# Reshaping a minibinder against a terminase small subunit

The target was a terminase small subunit from an unclassified Mesorhizobium, possibly a single domain of it. The site lay along its C-terminal helices and tail, where aromatic side chains mingle with polar ones.

Target sequence: MTEIATPLADPVLPPVLAELLPINGILSALNPRQRIFIASYYSNGRNAAQAARDAGYASDGGSLAKNSGYALLHRRPKITAAVQRIDRILAHRFQNAFARSMDGDPHGSAVMSEVYPLLPKDMRP

Starting binder, with two helices and 64 residues: MTKEEKEQLKEQLETAERLNKEFPGVAGNYPPPTKDSTPEQKRKFRESFEEFQKKLDKGEELLS

A model of the two together, with the target as the first chain:
């Protein structure tokens, strides 16, 4: 008997991100610790240092600087790629929602409000 | 519009402009909407995004 394993939902992603089928594919390429890092990062306001601590990487940055939040985001290829893919998805959802809101669709405004806090900080004025 | 609604729209527009610079296009050559986009340009982007969303729903790769 084979159990159908849902891609890691532990810890929980924000709902707007968790509902996308490609997110499961992105997460399936990651080991469990990397998945925890990603989920924490997007749930805690993009605080990479805290996400690294939550995932069990060396949080103090002592002898293993490569495990710091910055190093994980920029130098750990699978994490870097996952963040790039997720940020592109978020950007496109916001862009589409903005276009819909300009056409008077109130669903566009709702989606923008849900996505806005998840965007890279330099995209938010 | 209320003052709060005008301020929110201004922030949304600024965010959209920044995103357009960093994440151009979703499918083909249709640029993301801006404050100067015509209704036809917005429609074309929406249509291209709907194709993109179909790929997302099927679990297809998103890498360009």
């Amino acid at each position: 008997m084979t159990e159908i394993a849902t891609p890691l939902a532990d810890p929980v992603l924000p709902p707007v991100l968790a509902e996308l089928l490609p997110i499961n594919g992105i997460l399936s390429a990651l080991n469990p610790r990397q998945r925890i890092f990603i989920a924490s990062y997007y749930s805690n306001g993009r605080n990479a240092a805290q996400a690294a601590r939550d995932a069990g990487y060396a949080s103090d940055g002592g002898s293993l600087a490569k495990n710091s939040g910055y190093a994980l985001l920029h130098r750990r290829p699978k994490i870097t790629a996952a963040v790039q893919r997720i940020d592109r998805i978020l950007a496109h959802r916001f862009q589409n929602a903005f276009a819909r809101s300009m056409d008077g669709d109130p669903h566009g405004s709702a989606v923008m409000s849900e996505v806005y806090p998840l965007l890279p900080k330099d995209m938010r004025p | 519009m209320t003052k709060e609604e005008k301020e929110q729209l201004k922030e949304q527009l600024e965010t959209a402009e920044r995103l357009n610079k960093e994440f151009p296009g979703v499918a083909g050559n249709y640029p993301p909407p801006t404050k100067d986009s015509t209704p036809e340009q917005k429609r074309k982007f929406r249509e291209s995004f709907e194709e993109f969303q179909k790929k997302l729903d099927k679990g297809e790769e998103l890498l360009s």

All structures and outcomes here were computed, and no affinity was measured. A script chose the substitutions, applying each set to the best design so far, called the baseline.

## 1. Positions 15, 23 and 46

Changing threonine 15 to valine, phenylalanine 23 to methionine and arginine 46 to lysine gave a predicted binder far poorer than the baseline. Thr15 had hydrogen-bonded to the backbone of target Met123, Phe23 had rested against target Asp87, Arg88 and Ala91, and Arg46 had formed a salt bridge with target Asp103. The mutant could not be placed reliably, leaving the cause open.

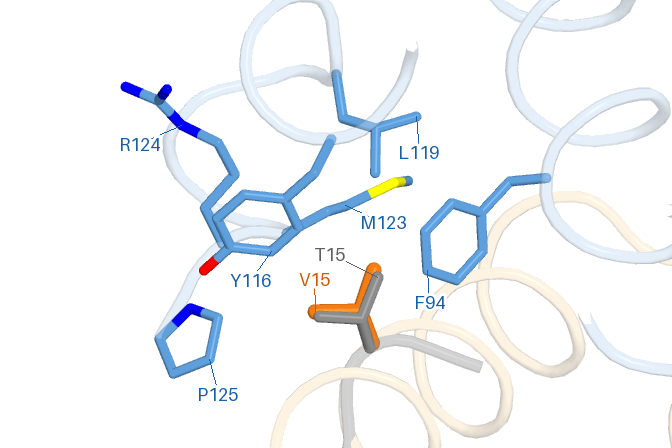
Threonine 15 to valine, with the old side chain gray, the new one orange and target residues, including Phe94, Tyr116 and Met123, blue. Only one of the repeated predictions is pictured each time, with dashes for its possible hydrogen bonds; the text counts only contacts that most of the models share.

## 2. Positions 24 and 50

Following proline 24 to alanine and glutamate 50 to aspartate, the binder was expected to bind much less tightly. Pro24 had only grazed target Arg88, and Glu50 had no lasting partner, so contacts did not explain the loss.

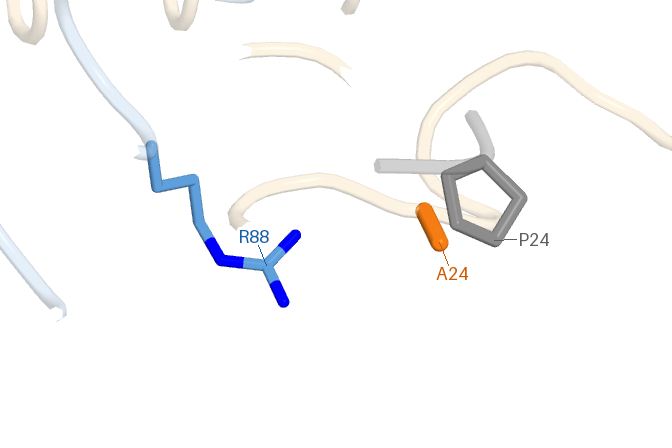
Proline 24 to alanine near target Arg88, overlaid on the baseline pose.

## 3. Positions 15 and 18

The computed outcome of threonine 15 to phenylalanine and arginine 18 to lysine was a large loss. Both original residues had hydrogen-bonded to the backbone of the target's tail. Phenylalanine lacks a hydroxyl and lysine offers fewer bonding geometries, which may be why no convincing complex emerged.

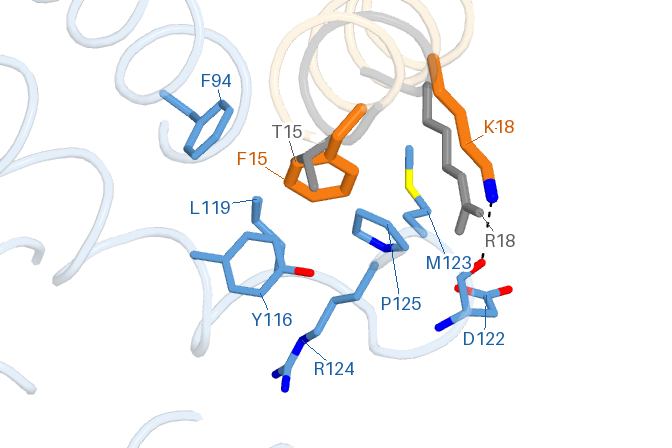
Threonine 15 to phenylalanine and arginine 18 to lysine, with target Tyr116, Asp122 and Met123.

## 4. Positions 23 and 62

Phenylalanine 23 to histidine and leucine 62 to phenylalanine made for a much worse binder in the prediction. Leu62 had merely brushed target Arg88. A more polar ring at 23 may have suited target Ala91 poorly, but the mutant's placement was too uncertain to tell.

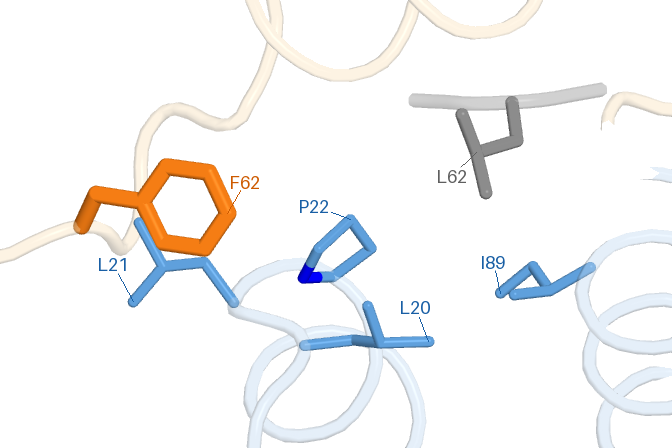
Leucine 62 to phenylalanine, overlaid on the baseline pose, with target Leu21, Pro22 and Ile89.

## 5. Positions 11, 13 and 23

With glutamate 11 to tryptophan, leucine 13 to alanine and phenylalanine 23 to methionine, the mutant was predicted to be a poorer binder. The original residues had touched target Pro125, Phe98 and Ala91, respectively. Several points along the interface thus changed together, and no dependable pose remained.

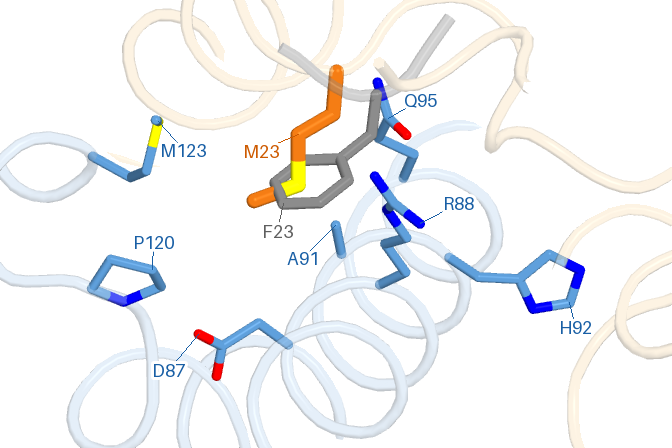
Phenylalanine 23 to methionine beside target Asp87, Arg88 and Ala91.

## 6. Positions 12, 26 and 61

After glutamine 12 to leucine, valine 26 to proline and glutamate 61 to lysine, modelled binding was far weaker. Gln12 had lain against target Phe98 and Met112, while the other two hardly reached the target. Proline may have distorted the binder's loop, though there was no trustworthy complex to inspect.

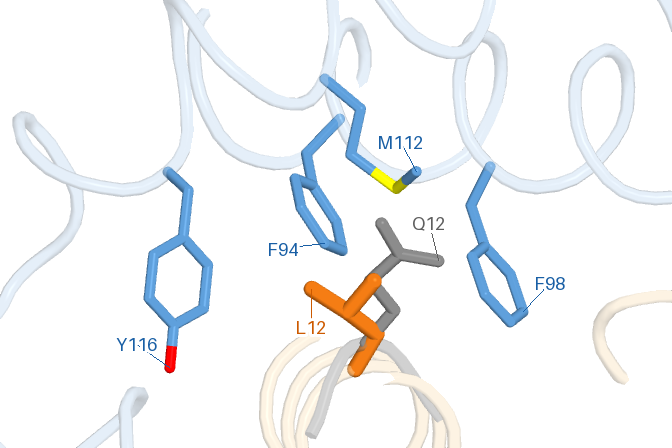
Glutamine 12 to leucine near target Phe98 and Met112.

## 7. Positions 45 and 53

The predicted result of phenylalanine 45 to asparagine and glutamine 53 to tryptophan was a loss. Phe45 had covered target Gln95 and Asn96, whereas Gln53 had no consistent contact. The smaller asparagine plausibly gave up that packing, but the new pose was unresolved.

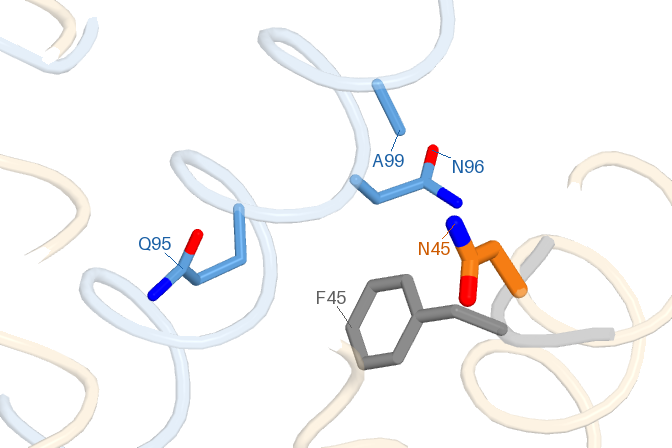
Phenylalanine 45 to asparagine beside target Gln95, Asn96 and Ala99.

## 8. Positions 15, 23 and 59

Threonine 15 to valine, phenylalanine 23 to tyrosine and glycine 59 to alanine made for a far better predicted binder, which became the baseline. Val15 gave up threonine's hydrogen bond, kept target Phe94 and Tyr116, and added target Pro125, surroundings that should suit a compact nonpolar side chain. Tyr23 retained its predecessor's partners. Ala59 reached target Phe98 and Met102, where glycine had made no stable contact, and alanine also generally favors helices.

The binder shifted as well. Its Pro33 and Phe45 lost their packing, while Glu11 gained a hydrogen bond to target Tyr116 and Val26 met target Arg88. No single substitution could take the credit, especially as Val15 had also appeared in mutant 1.

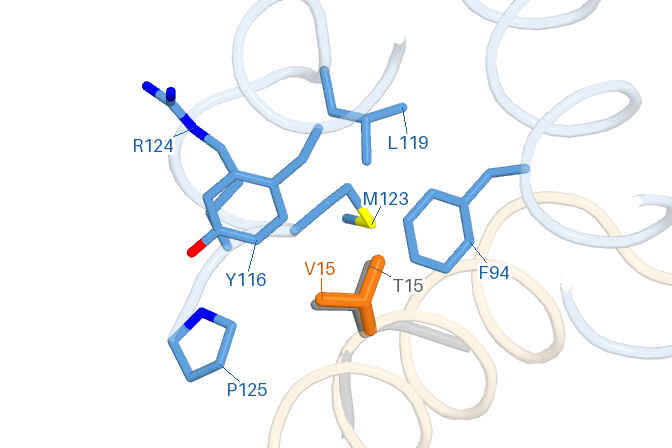
Threonine 15 to valine among target Phe94, Tyr116 and Pro125.

## 9. Positions 8, 16 and 29

Changing glutamine 8 to phenylalanine, alanine 16 to isoleucine and asparagine 29 to aspartate gave a poorer predicted binder than the new baseline. Phe8 found no steady partner, Ile16 added contact with target Phe94, and Asp29 hydrogen-bonded to target Asn96 instead of His92. Binder Glu11, Val26 and Lys55 each lost some packing, suggesting a disturbed fit.

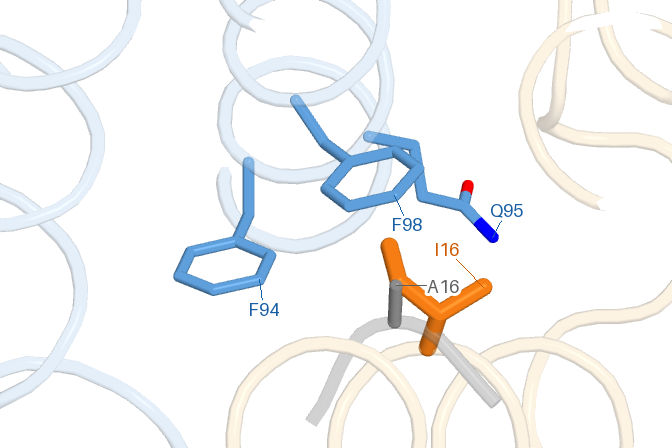
Alanine 16 to isoleucine against target Phe94, Gln95 and Phe98.

## 10. Positions 11, 16 and 19

Following glutamate 11 to glutamine, alanine 16 to asparagine and leucine 19 to phenylalanine, much looser binding was predicted. Leu19 had nestled among target Ala91, Phe94, Gln95, Leu119 and Met123, and Ala16 against target Phe98. Crowding at 19 or polarity at 16 could explain the absence of a reliable pose.

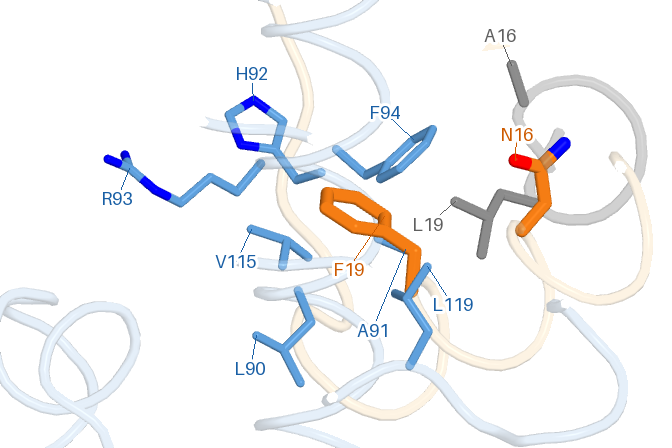
Leucine 19 to phenylalanine and alanine 16 to asparagine, overlaid on the baseline pose, with target Ala91, Phe94 and Leu119.

## 11. Positions 9 and 26

The modelled effect of leucine 9 to tryptophan and valine 26 to asparagine was a large loss. Leu9 had only skimmed target Phe98 and Met102, but Val26 had sat against target Arg88, Ala91 and His92. A polar amide may have replaced that packing badly, although the mutant's pose was uncertain.

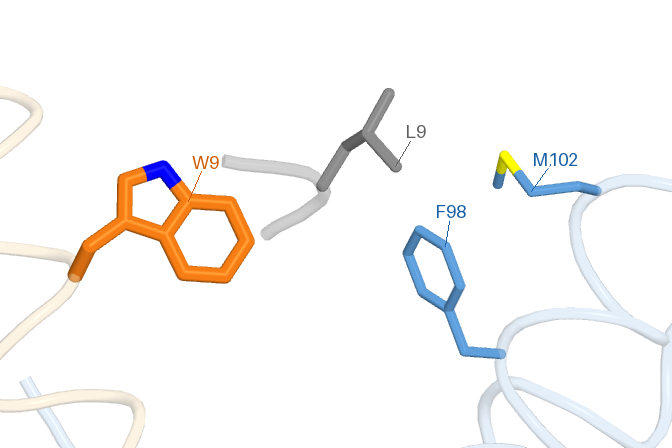
Leucine 9 to tryptophan near target Phe98 and Met102, overlaid on the baseline pose.

## 12. Positions 29 and 39

Asparagine 29 to glycine and proline 39 to glutamate made for a better computed binder, and both were carried forward. Gly29 lost asparagine's hydrogen bond to target His92, and position 39 stayed out of the interface. Val26 gained target Gln95, while Leu13 eased off target Phe98. These contacts did not clearly explain the gain. Glycine may have relaxed the loop, or replacing proline may have helped the second helix.

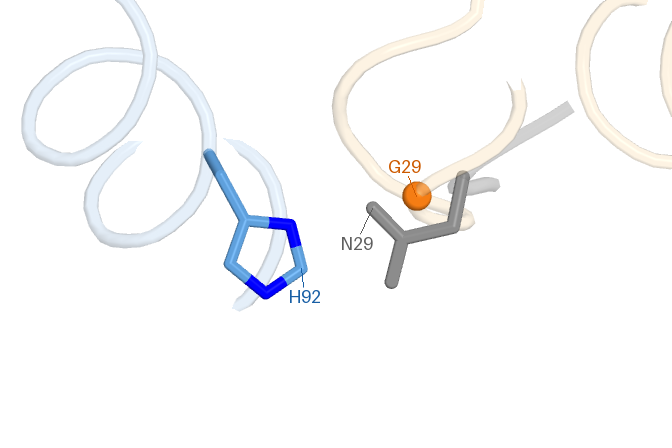
Asparagine 29 to glycine beside target His92.

## 13. Positions 16, 55 and 59

With alanine 16 to isoleucine, lysine 55 to glutamate and alanine 59 to methionine, predicted binding fell far below the baseline. Ile16 and Met59 added nonpolar contacts, but Lys55's salt bridge to target Asp103 gave way to two neighboring negative charges. That repulsion probably contributed, perhaps alongside the bulk at 16.

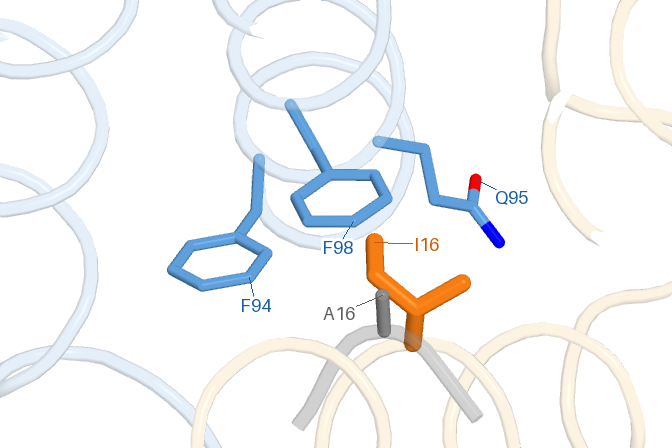
Alanine 16 to isoleucine with target Phe94, Gln95 and Phe98.

## 14. Positions 11 and 13

After glutamate 11 to lysine and leucine 13 to serine, the binder was expected to hold much less tightly. Glu11 had hydrogen-bonded to target Tyr116, while Leu13 scarcely met the target. No credible complex emerged, possibly because of the charge reversal or because serine weakened the helix.

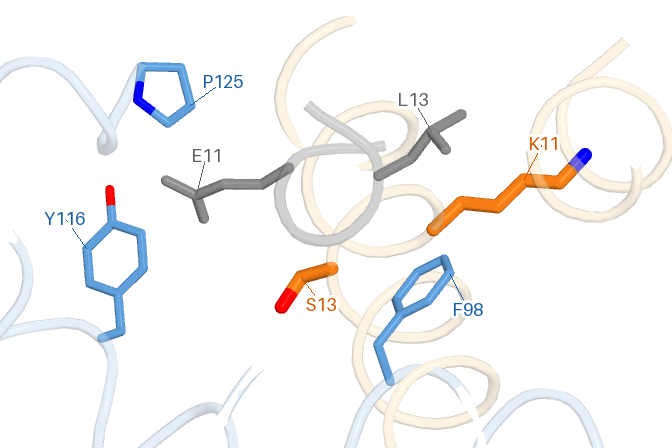
Glutamate 11 to lysine and leucine 13 to serine, overlaid on the baseline pose, with target Phe98, Tyr116 and Pro125.

## 15. Positions 16 and 27

The predicted outcome of alanine 16 to leucine and alanine 27 to glutamate was a loss. Leu16 reached target Phe94, but Glu27 left target Gln95, and binder Gln12 lost target Phe98 and Ser109. As with isoleucine, extra bulk at 16 may have unseated the first helix.

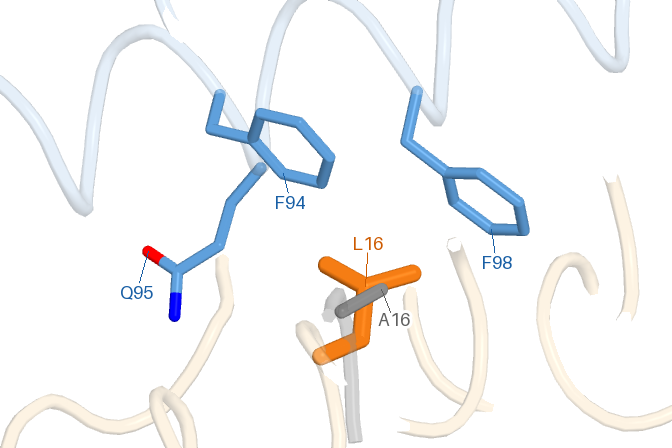
Alanine 16 to leucine against target Phe94, Gln95 and Phe98.

## 16. Positions 11, 22 and 23

Glutamate 11 to glycine, glutamate 22 to histidine and tyrosine 23 to tryptophan left predicted binding about unchanged, and the baseline stayed. Gly11 lost the hydrogen bond to target Tyr116, His22 kept target Met123, and Trp23 spread onto target Asp87 and Met123. Either that bond mattered little or the broader ring compensated.

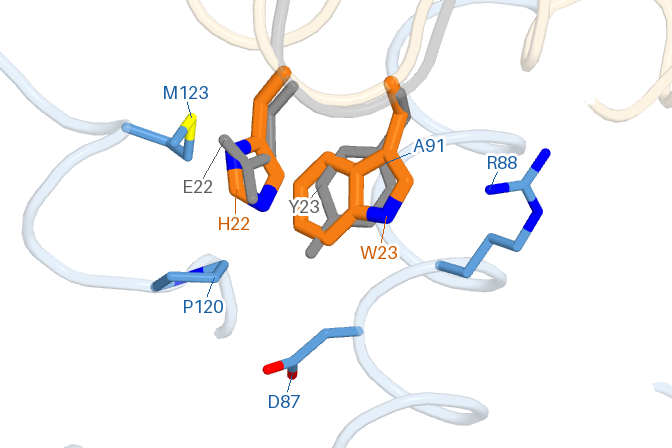
Tyrosine 23 to tryptophan and glutamate 22 to histidine, with target Asp87, Arg88, Ala91 and Met123.

## What this target wants

The best design was mutant 12, with a confidently modelled interface and far better predicted binding than the start. It carried Val15, Tyr23, Gly29, Glu39 and Ala59.

Final sequence: MTKEEKEQLKEQLEVAERLNKEYPGVAGGYPPPTKDSTEEQKRKFRESFEEFQKKLDKAEELLS

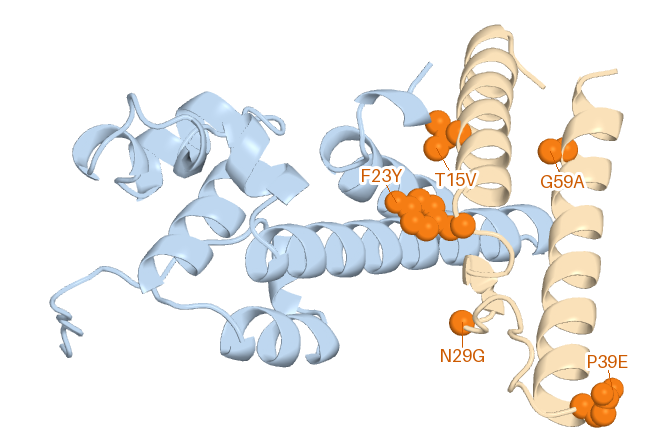
The final complex, with the target pale blue, the binder pale orange and the changed side chains as orange spheres.

The predictions favored a compact nonpolar face on the binder's first helix: Val15 and Leu19 around target Phe94, and a small Ala16 against target Phe98. Polar residues flanked it, with Gln8 and Gln12 hydrogen-bonding to target Ser109 and Arg18 to the backbone of the target's tail.

In the loop, they favored a large aromatic at 23 and a nonpolar Val26 against target Arg88 and Ala91. On the second helix, Phe52, Leu56 and Ala59 gathered around target Phe98, while a positive Lys55 paired with target Asp103.

The changes to avoid, by these predictions, were anything larger at 16, a negative charge at 55 and, more tentatively, replacing Leu19 or Val26. Every mutant combined substitutions, so each of these preferences remains an inference.